Substitutions in a minibinder against a RelE/StbE family toxin

The target was a RelE/StbE family addiction module toxin from Parabacteroides, with this sequence: MNLKLHWSTKAIQDLDKIYSFYSKGNEKAAVDLYNAILDAIELLCSFPEMAPIELSLEKCSRQYRGLMVRRNFKIIYYIRDRTIYLVAVWDCRQSIKKLWKRFKLFNH

The minibinder started as: MSLAEQIREKAKELAKEHPNELGREEIQFEGKTVVLLVTYQKRKKRYNVWDFIDDEDVDDDPNSTNRLEAEGKDLDEVLDEVIEQLQ

This is the structural model for those sequences.
Amino acid sequence: MNLKLHWSTKAIQDLDKIYSFYSKGNEKAAVDLYNAILDAIELLCSFPEMAPIELSLEKCSRQYRGLMVRRNFKIIYYIRDRTIYLVAVWDCRQSIKKLWKRFKLFNH
Amino acid sequence: MSLAEQIREKAKELAKEHPNELGREEIQFEGKTVVLLVTYQKRKKRYNVWDFIDDEDVDDDPNSTNRLEAEGKDLDEVLDEVIEQLQ
Repeated sequence: MNLKLHWSTKAIQDLDKIYSFYSKGNEKAAVDLYNAILDAIELLCSFPEMAPIELSLEKCSRQYRGLMVRRNFKIIYYIRDRTIYLVAVWDCRQSIKKLWKRFKLFNH
Repeated sequence: MSLAEQIREKAKELAKEHPNELGREEIQFEGKTVVLLVTYQKRKKRYNVWDFIDDEDVDDDPNSTNRLEAEGKDLDEVLDEVIEQLQ
């Protein structure tokens, strides 16, 4: 019924950094954002293909999907063996080059 | 004190102090920094516990799995699951 969920270390670090950054400016907004991210991830467990294929990462051998959360954040994940693998919680205001570096695309 | 004992004690303290927030604690263990994250989602009545070793060498691996996680409605059961993963 629901798929299993697996957080990569980098995805957990992303969540940690996002919360830490936003809480310095507005703790209530940081909490609201954090919970929105978790709620979106929970929906993926019920609707794993709800997000489109992440075209910015199409050159990767693995097929990533990207789910937008709020205006600026994208949950990047893939599906394997009835498990959702979270690989990033990405702030889309960063350059596309930074995303490619994160996924090591410049080495190809 | 063992890492498992530290995780259990710190996680319970974080859950108590930060019931609707992301609680964060750094644990120093065997020359490494372990970052412990604990939250309680009130609407779902669900705890989440994550930990990871703060290791800069792992930052470039998009598929890294060197971390521990568990979730559930009972904090003691969640902590048992996280701690079991240490072994």

Every structure here was computed, and every statement about binding rests on a prediction of the interface rather than a measurement.

The first variant made the binder substitutions L22→F, S64→Q and R67→K. L22 lay against target Y19 and Y34, S64 grazed the target, and R67 ran along target H6 through T9 and I12. Predicted affinity was essentially unchanged, so the starting design remained the current lead. F22 kept the same partners and K67 retained target W7, T9 and I12, which perhaps sufficed.

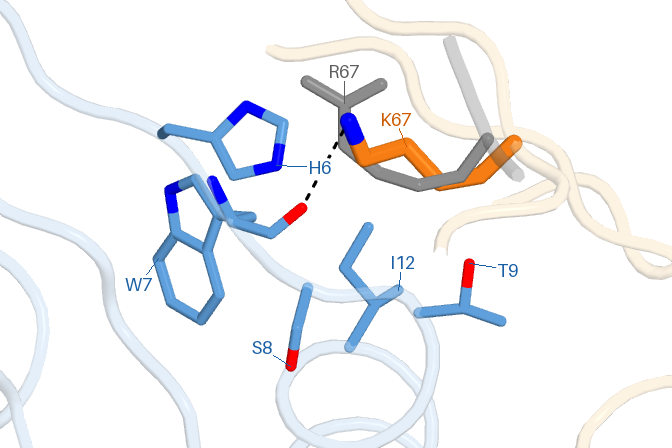
R67→K beside target H6, W7, T9 and I12, with the old side chain gray, the new one orange and target residues blue. The close-ups each come from a single predicted structure, whose polar contacts are dashed; only those that persist from model to model count as bonds in the text.

Next came T39→M, Q41→V and D60→E. T39 hydrogen-bonded to target Y34, Q41 touched target L38, and D60 was peripheral. Predicted affinity held about level, and the lead stayed. M39 reached target W7, Y34 and L38, and E60 paired with target K104, but lost salt bridges to target D39 may have offset those gains.

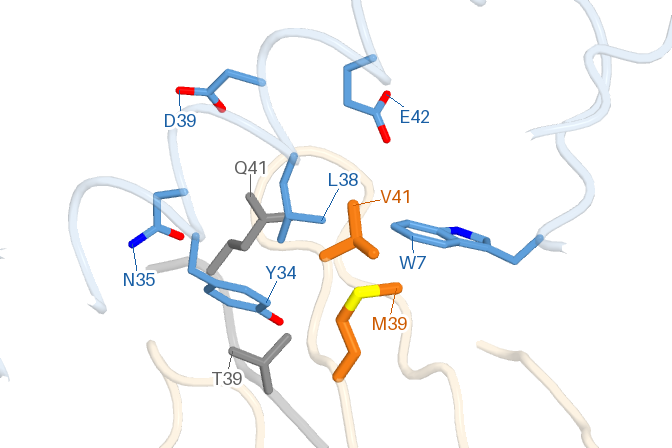
T39→M and Q41→V near target W7, Y34 and L38.

R24→N, F52→L and P62→F replaced an arginine paired with target D16, a ring on target T9, I12 and Q13, and a proline against target F103. Predicted affinity decreased sharply. The binder could not be placed reliably, so no new contacts explained the loss.

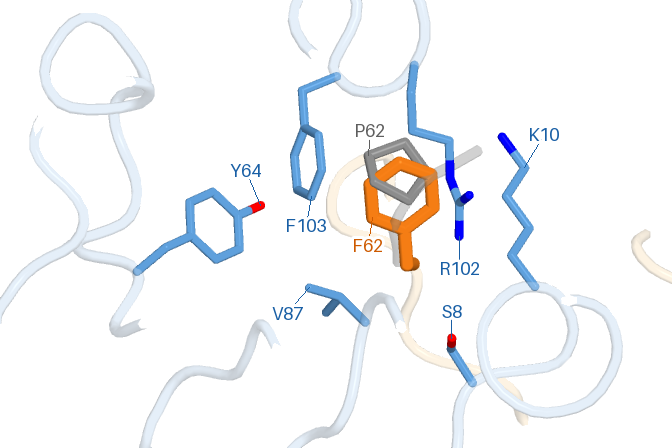
P62→F near target R102 and F103.

Another variant combined T39→L, F52→Y and E69→A. T39 hydrogen-bonded to target Y34, F52 covered target T9, I12 and Q13, and E69 bonded to the backbone of target W7. Predicted affinity increased greatly, and this became the current lead. Y52 preserved the ring's packing and added a hydrogen bond to target D16, while L39 and A69 rested on target Y34 and W7. A hydroxyl facing a carboxylate and nonpolar groups facing rings plausibly helped, though no substitution was tested alone.

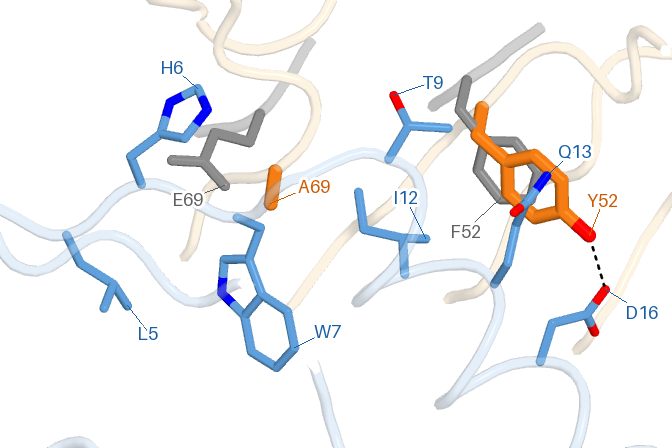
F52→Y and E69→A with target W7, I12, Q13 and D16.

Onto that lead went E21→G, L22→I and V82→L. E21 touched target V31, L22 met target Y19, A30, V31 and Y34, and V82 lay outside the interface. Predicted affinity increased, and all three were carried forward. I22 held the same hydrophobic patch and gained a backbone hydrogen bond to target E27, perhaps because the neighbouring glycine let the loop adjust.

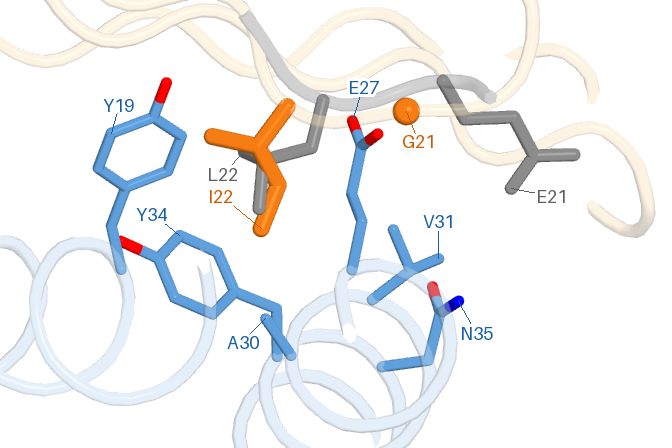
L22→I and E21→G beside target Y19, E27, V31 and Y34.

D51→A and L68→A shortened two strand residues, the first grazing target I12 and the second resting on target T9 and I12. The result was an increase in predicted affinity and a new lead. Both alanines only skimmed target I12, while binder R67 gained a hydrogen bond to target H6. Smaller neighbours may have let the arginine settle better.

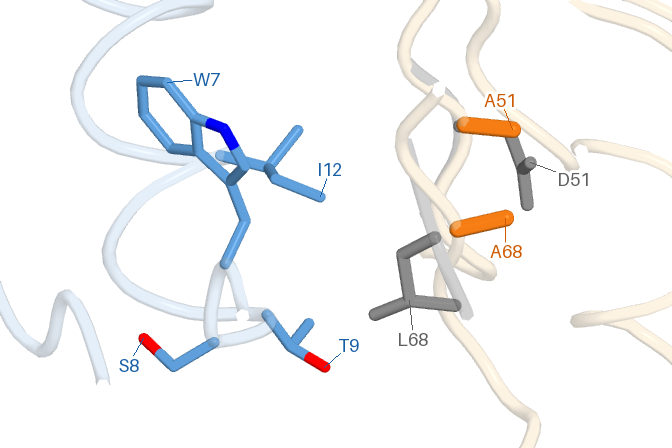
L68→A and D51→A near target T9 and I12.

Then came R24→G, V35→M and R67→D. R24 paired with target D16 and leaned on target Y19, V35 brushed that aspartate, and R67 engaged target H6, S8, T9 and I12. Predicted affinity decreased steeply. The salt bridge vanished and D67 reached only target T9, suggesting that one or both long arginines mattered.

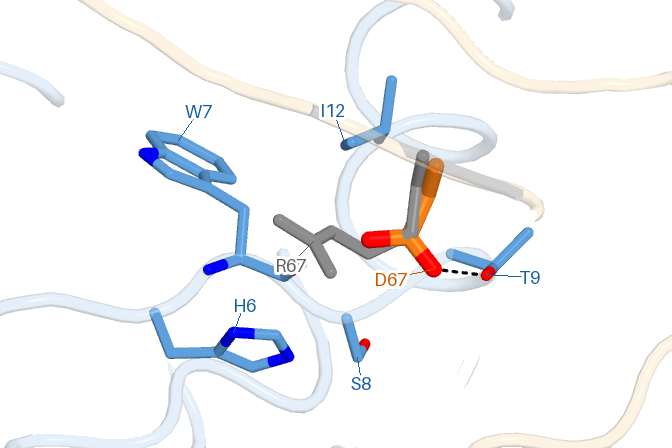
R67→D beside target H6, S8, T9 and I12.

With the lead unchanged, the next variant carried I22→F, Q28→E and V58→D. I22 occupied the hydrophobic patch, Q28 had no lasting target contact, and V58 touched target T9 and K10. Here predicted affinity decreased. F22 missed target A30 and V31, and D58 lost target T9. Phenylalanine may have been tolerated earlier because the starting leucine also lacked those patch contacts.

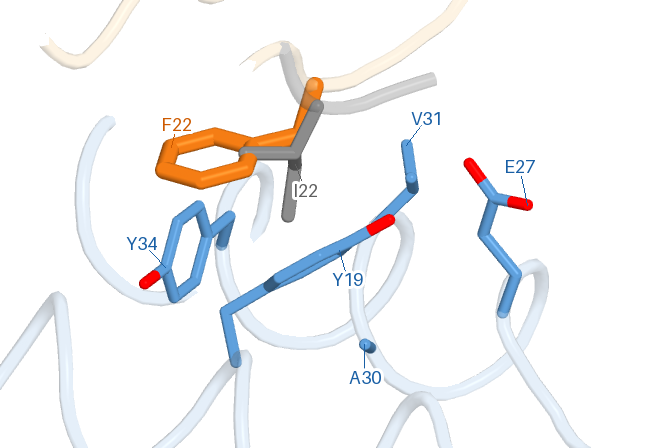
I22→F with target Y19, A30, V31 and Y34.

Y47→V, W50→F and P62→D followed. Y47 had no steady partner, W50 spanned target W7, I12, L15, Y34 and L38, and P62 met target H6 and Y85. A decrease in predicted affinity resulted. The smaller ring lost target Y34 and L38, and binder K44 lost its salt bridges. Pairing D62 with target R80 apparently did not compensate.

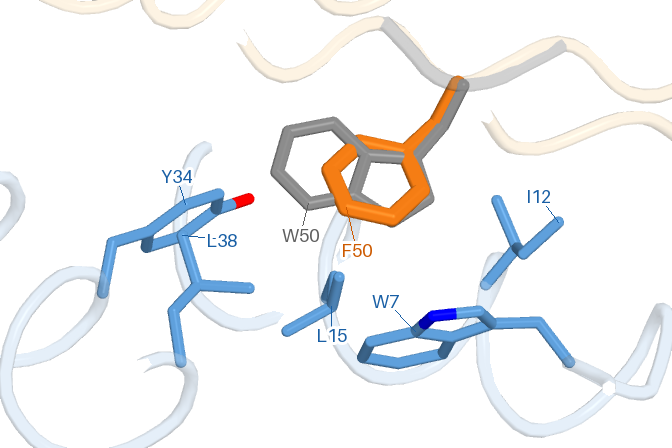
W50→F among target W7, I12, L15, Y34 and L38.

D60→E and A69→W enlarged residues touching target K10 and W7, respectively. Predicted affinity hardly moved, and neither was kept. E60 bonded to the target backbone at T9 and K10, and W69 added target L5. Binder R67 stopped packing against target H6, possibly cancelling the benefit.

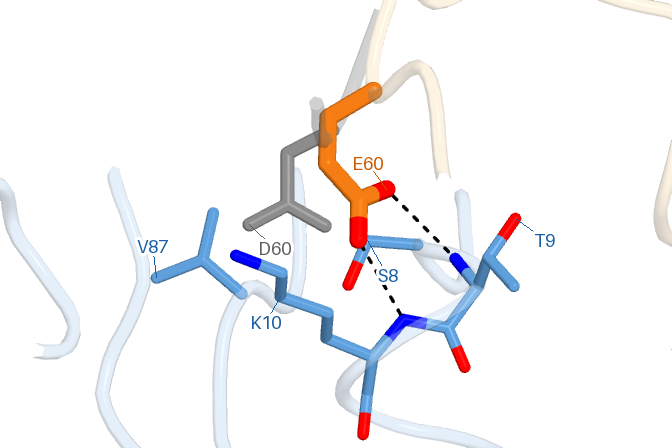
D60→E beside target T9 and K10.

The next set was K44→G, D54→I and A69→L. K44 formed salt bridges with target D39 and E42, D54 skimmed target Q13, and A69 sat on target W7. There was a large decrease in predicted affinity. L69 kept its partner, but G44 offered the acidic pair nothing, and binder I22 slipped off target A30 and V31. Lost charge pairing probably contributed, although that loss did not come alone.

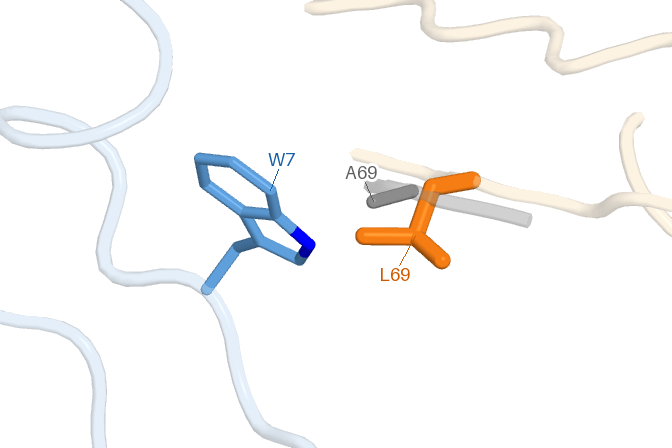
A69→L against target W7.

I22→V, Q41→V and R67→T altered the isoleucine on the hydrophobic patch, a glutamine contacting target N35 and L38, and the arginine stretching from target H6 to I12. Predicted affinity decreased. V22 lost target A30 and V31, V41 gave up the hydrogen bond to target N35, and T67 retained only target T9. These shorter side chains seemed to lack the reach, though V41 had been tolerated earlier.

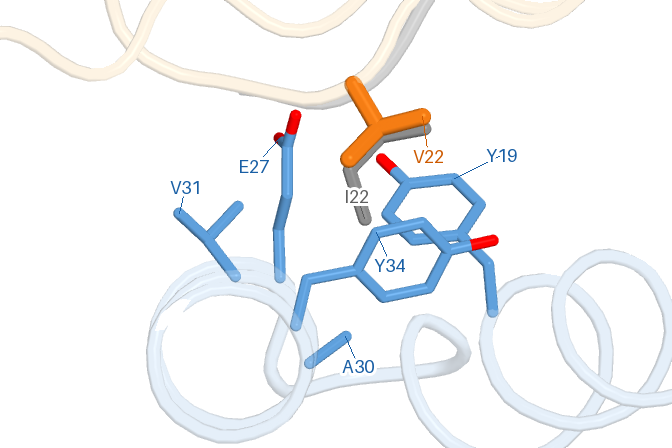
I22→V near target Y19, A30, V31 and Y34.

In the variant with N20→Y, W50→T and Y52→K, the outgoing asparagine grazed target V31, while the two rings covered target residues including W7, I12, D16 and L38. The decrease in predicted affinity was severe, and no dependable binding arrangement emerged. Removing both aromatics likely stripped out the hydrophobic centre of the interface.

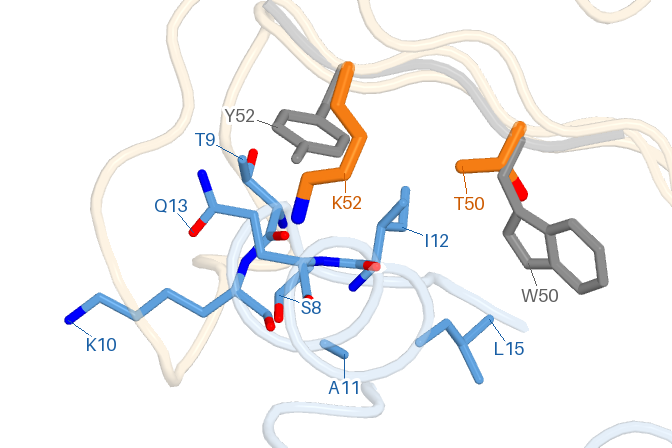
Y52→K and W50→T, laid onto the earlier design's pose, near target T9, I12, Q13 and L15.

Y52→Q was then paired with A68→F. Y52 lay along target T9, I12 and Q13 and bonded to target D16, whereas A68 only brushed target I12. Predicted affinity decreased greatly, leaving the binder's placement uncertain. Glutamine can hydrogen-bond but lacks a ring's broad face, and the bulkier F68 might also have crowded its neighbours.

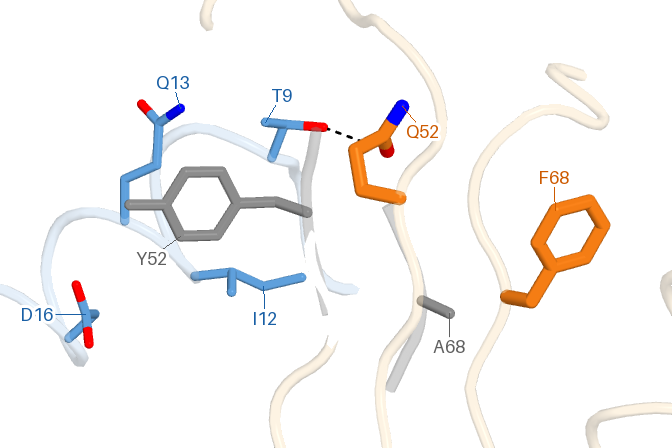
Y52→Q and A68→F with target T9, I12, Q13 and D16.

Y52→K, N66→Y and A69→G replaced that same tyrosine, an asparagine bonded to target T9, and the alanine on target W7. Again predicted affinity decreased sharply, with no trustworthy model of the complex. Every variant lacking a ring at binder position 52 had fared this way, which implicated the ring without isolating it.

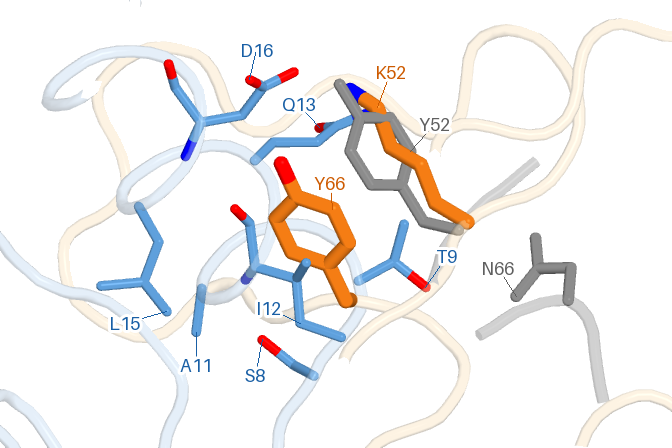
Y52→K and N66→Y, laid onto the earlier design's pose, near target T9, I12 and D16.

R24→K, R67→M and A68→R changed the arginines facing target D16 and H6, along with the alanine near target I12. Predicted affinity showed a large decrease. K24 preserved the salt bridge but lost target Y19, M67 touched target W7 and I12 without bonding to H6, and R68 found no steady partner. Arginine's combination of length and hydrogen bonding may have mattered beyond its charge.

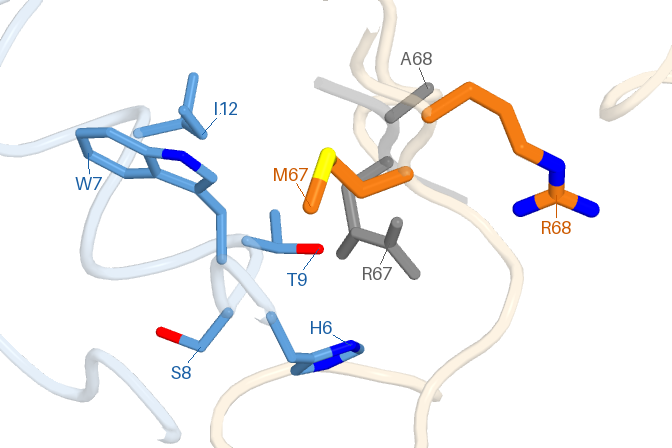
R67→M and A68→R beside target H6, W7 and I12.

Next were N20→G, K44→Y and P62→V. N20 skimmed target V31, K44 paired with target D39 and E42, and P62 contacted target H6 and Y85. Predicted affinity stayed about the same, and the lead was retained. Y44 hydrogen-bonded to target D39 while binder R46 picked up target E42, so keeping both acids engaged may have made the lysine dispensable.

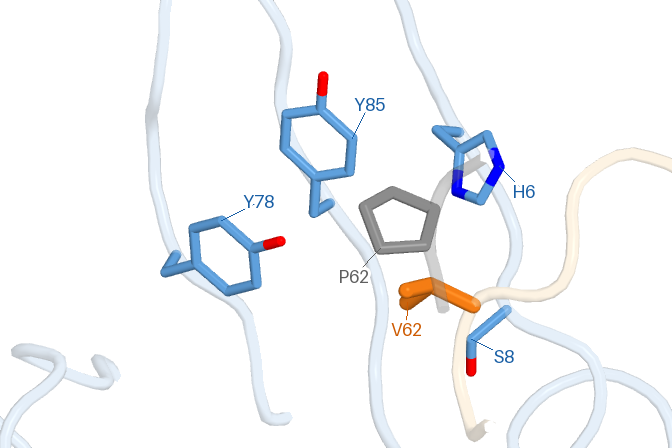
P62→V near target H6 and Y85.

L37→P, K44→R and N48→F involved a strand leucine against target D16, the lysine at the acidic pair, and an asparagine on target L38. Predicted affinity decreased by a wide margin. P37 made only glancing contact, R44 paired with target E42 alone, and F48 stayed on target L38. Proline lacks a backbone hydrogen-bond donor and may have distorted the binder's sheet.

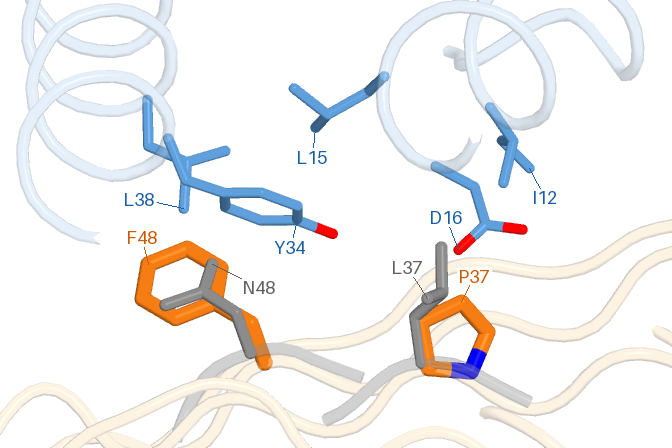
L37→P and N48→F near target D16, Y34 and L38.

The best design overall carried E21→G, L22→I, T39→L, D51→A, F52→Y, L68→A, E69→A and V82→L. Its interface was confidently modelled, and its predicted affinity was far above that of the start. Its sequence was: MSLAEQIREKAKELAKEHPNGIGREEIQFEGKTVVLLVLYQKRKKRYNVWAYIDDEDVDDDPNSTNRAAAEGKDLDEVLDELIEQLQ

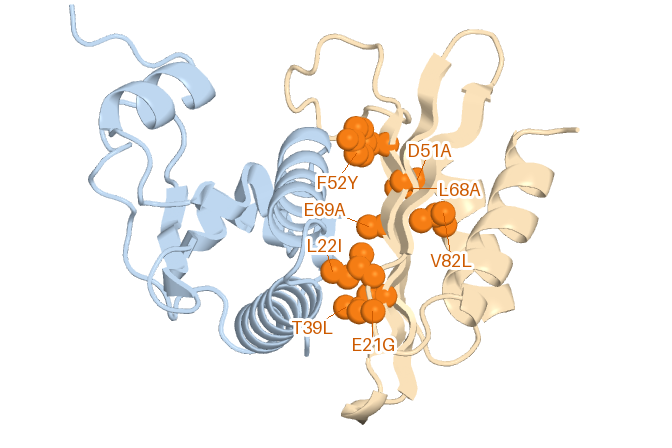
The final complex, with the target pale blue, the binder pale orange and side chains differing from the start as orange spheres.

So what did this target want? The predictions favored an aromatic centre, with binder W50 spanning target W7, I12, L15, Y34 and L38, and binder Y52 lying along the target helix and bonding to its D16. Around these, they favored isoleucine at binder position 22 for the patch around target V31, leucine at 37 and 39, and small residues at 51 and 68.

The preferred polar contacts were binder R24 at target D16, a long basic side chain at binder position 67, and partners for target D39 and E42. Variants that shrank or removed the central rings, shortened those arginines or put proline into a strand all lost predicted affinity. Those were the changes to avoid, although substitutions always came in groups and each individual role remained an inference.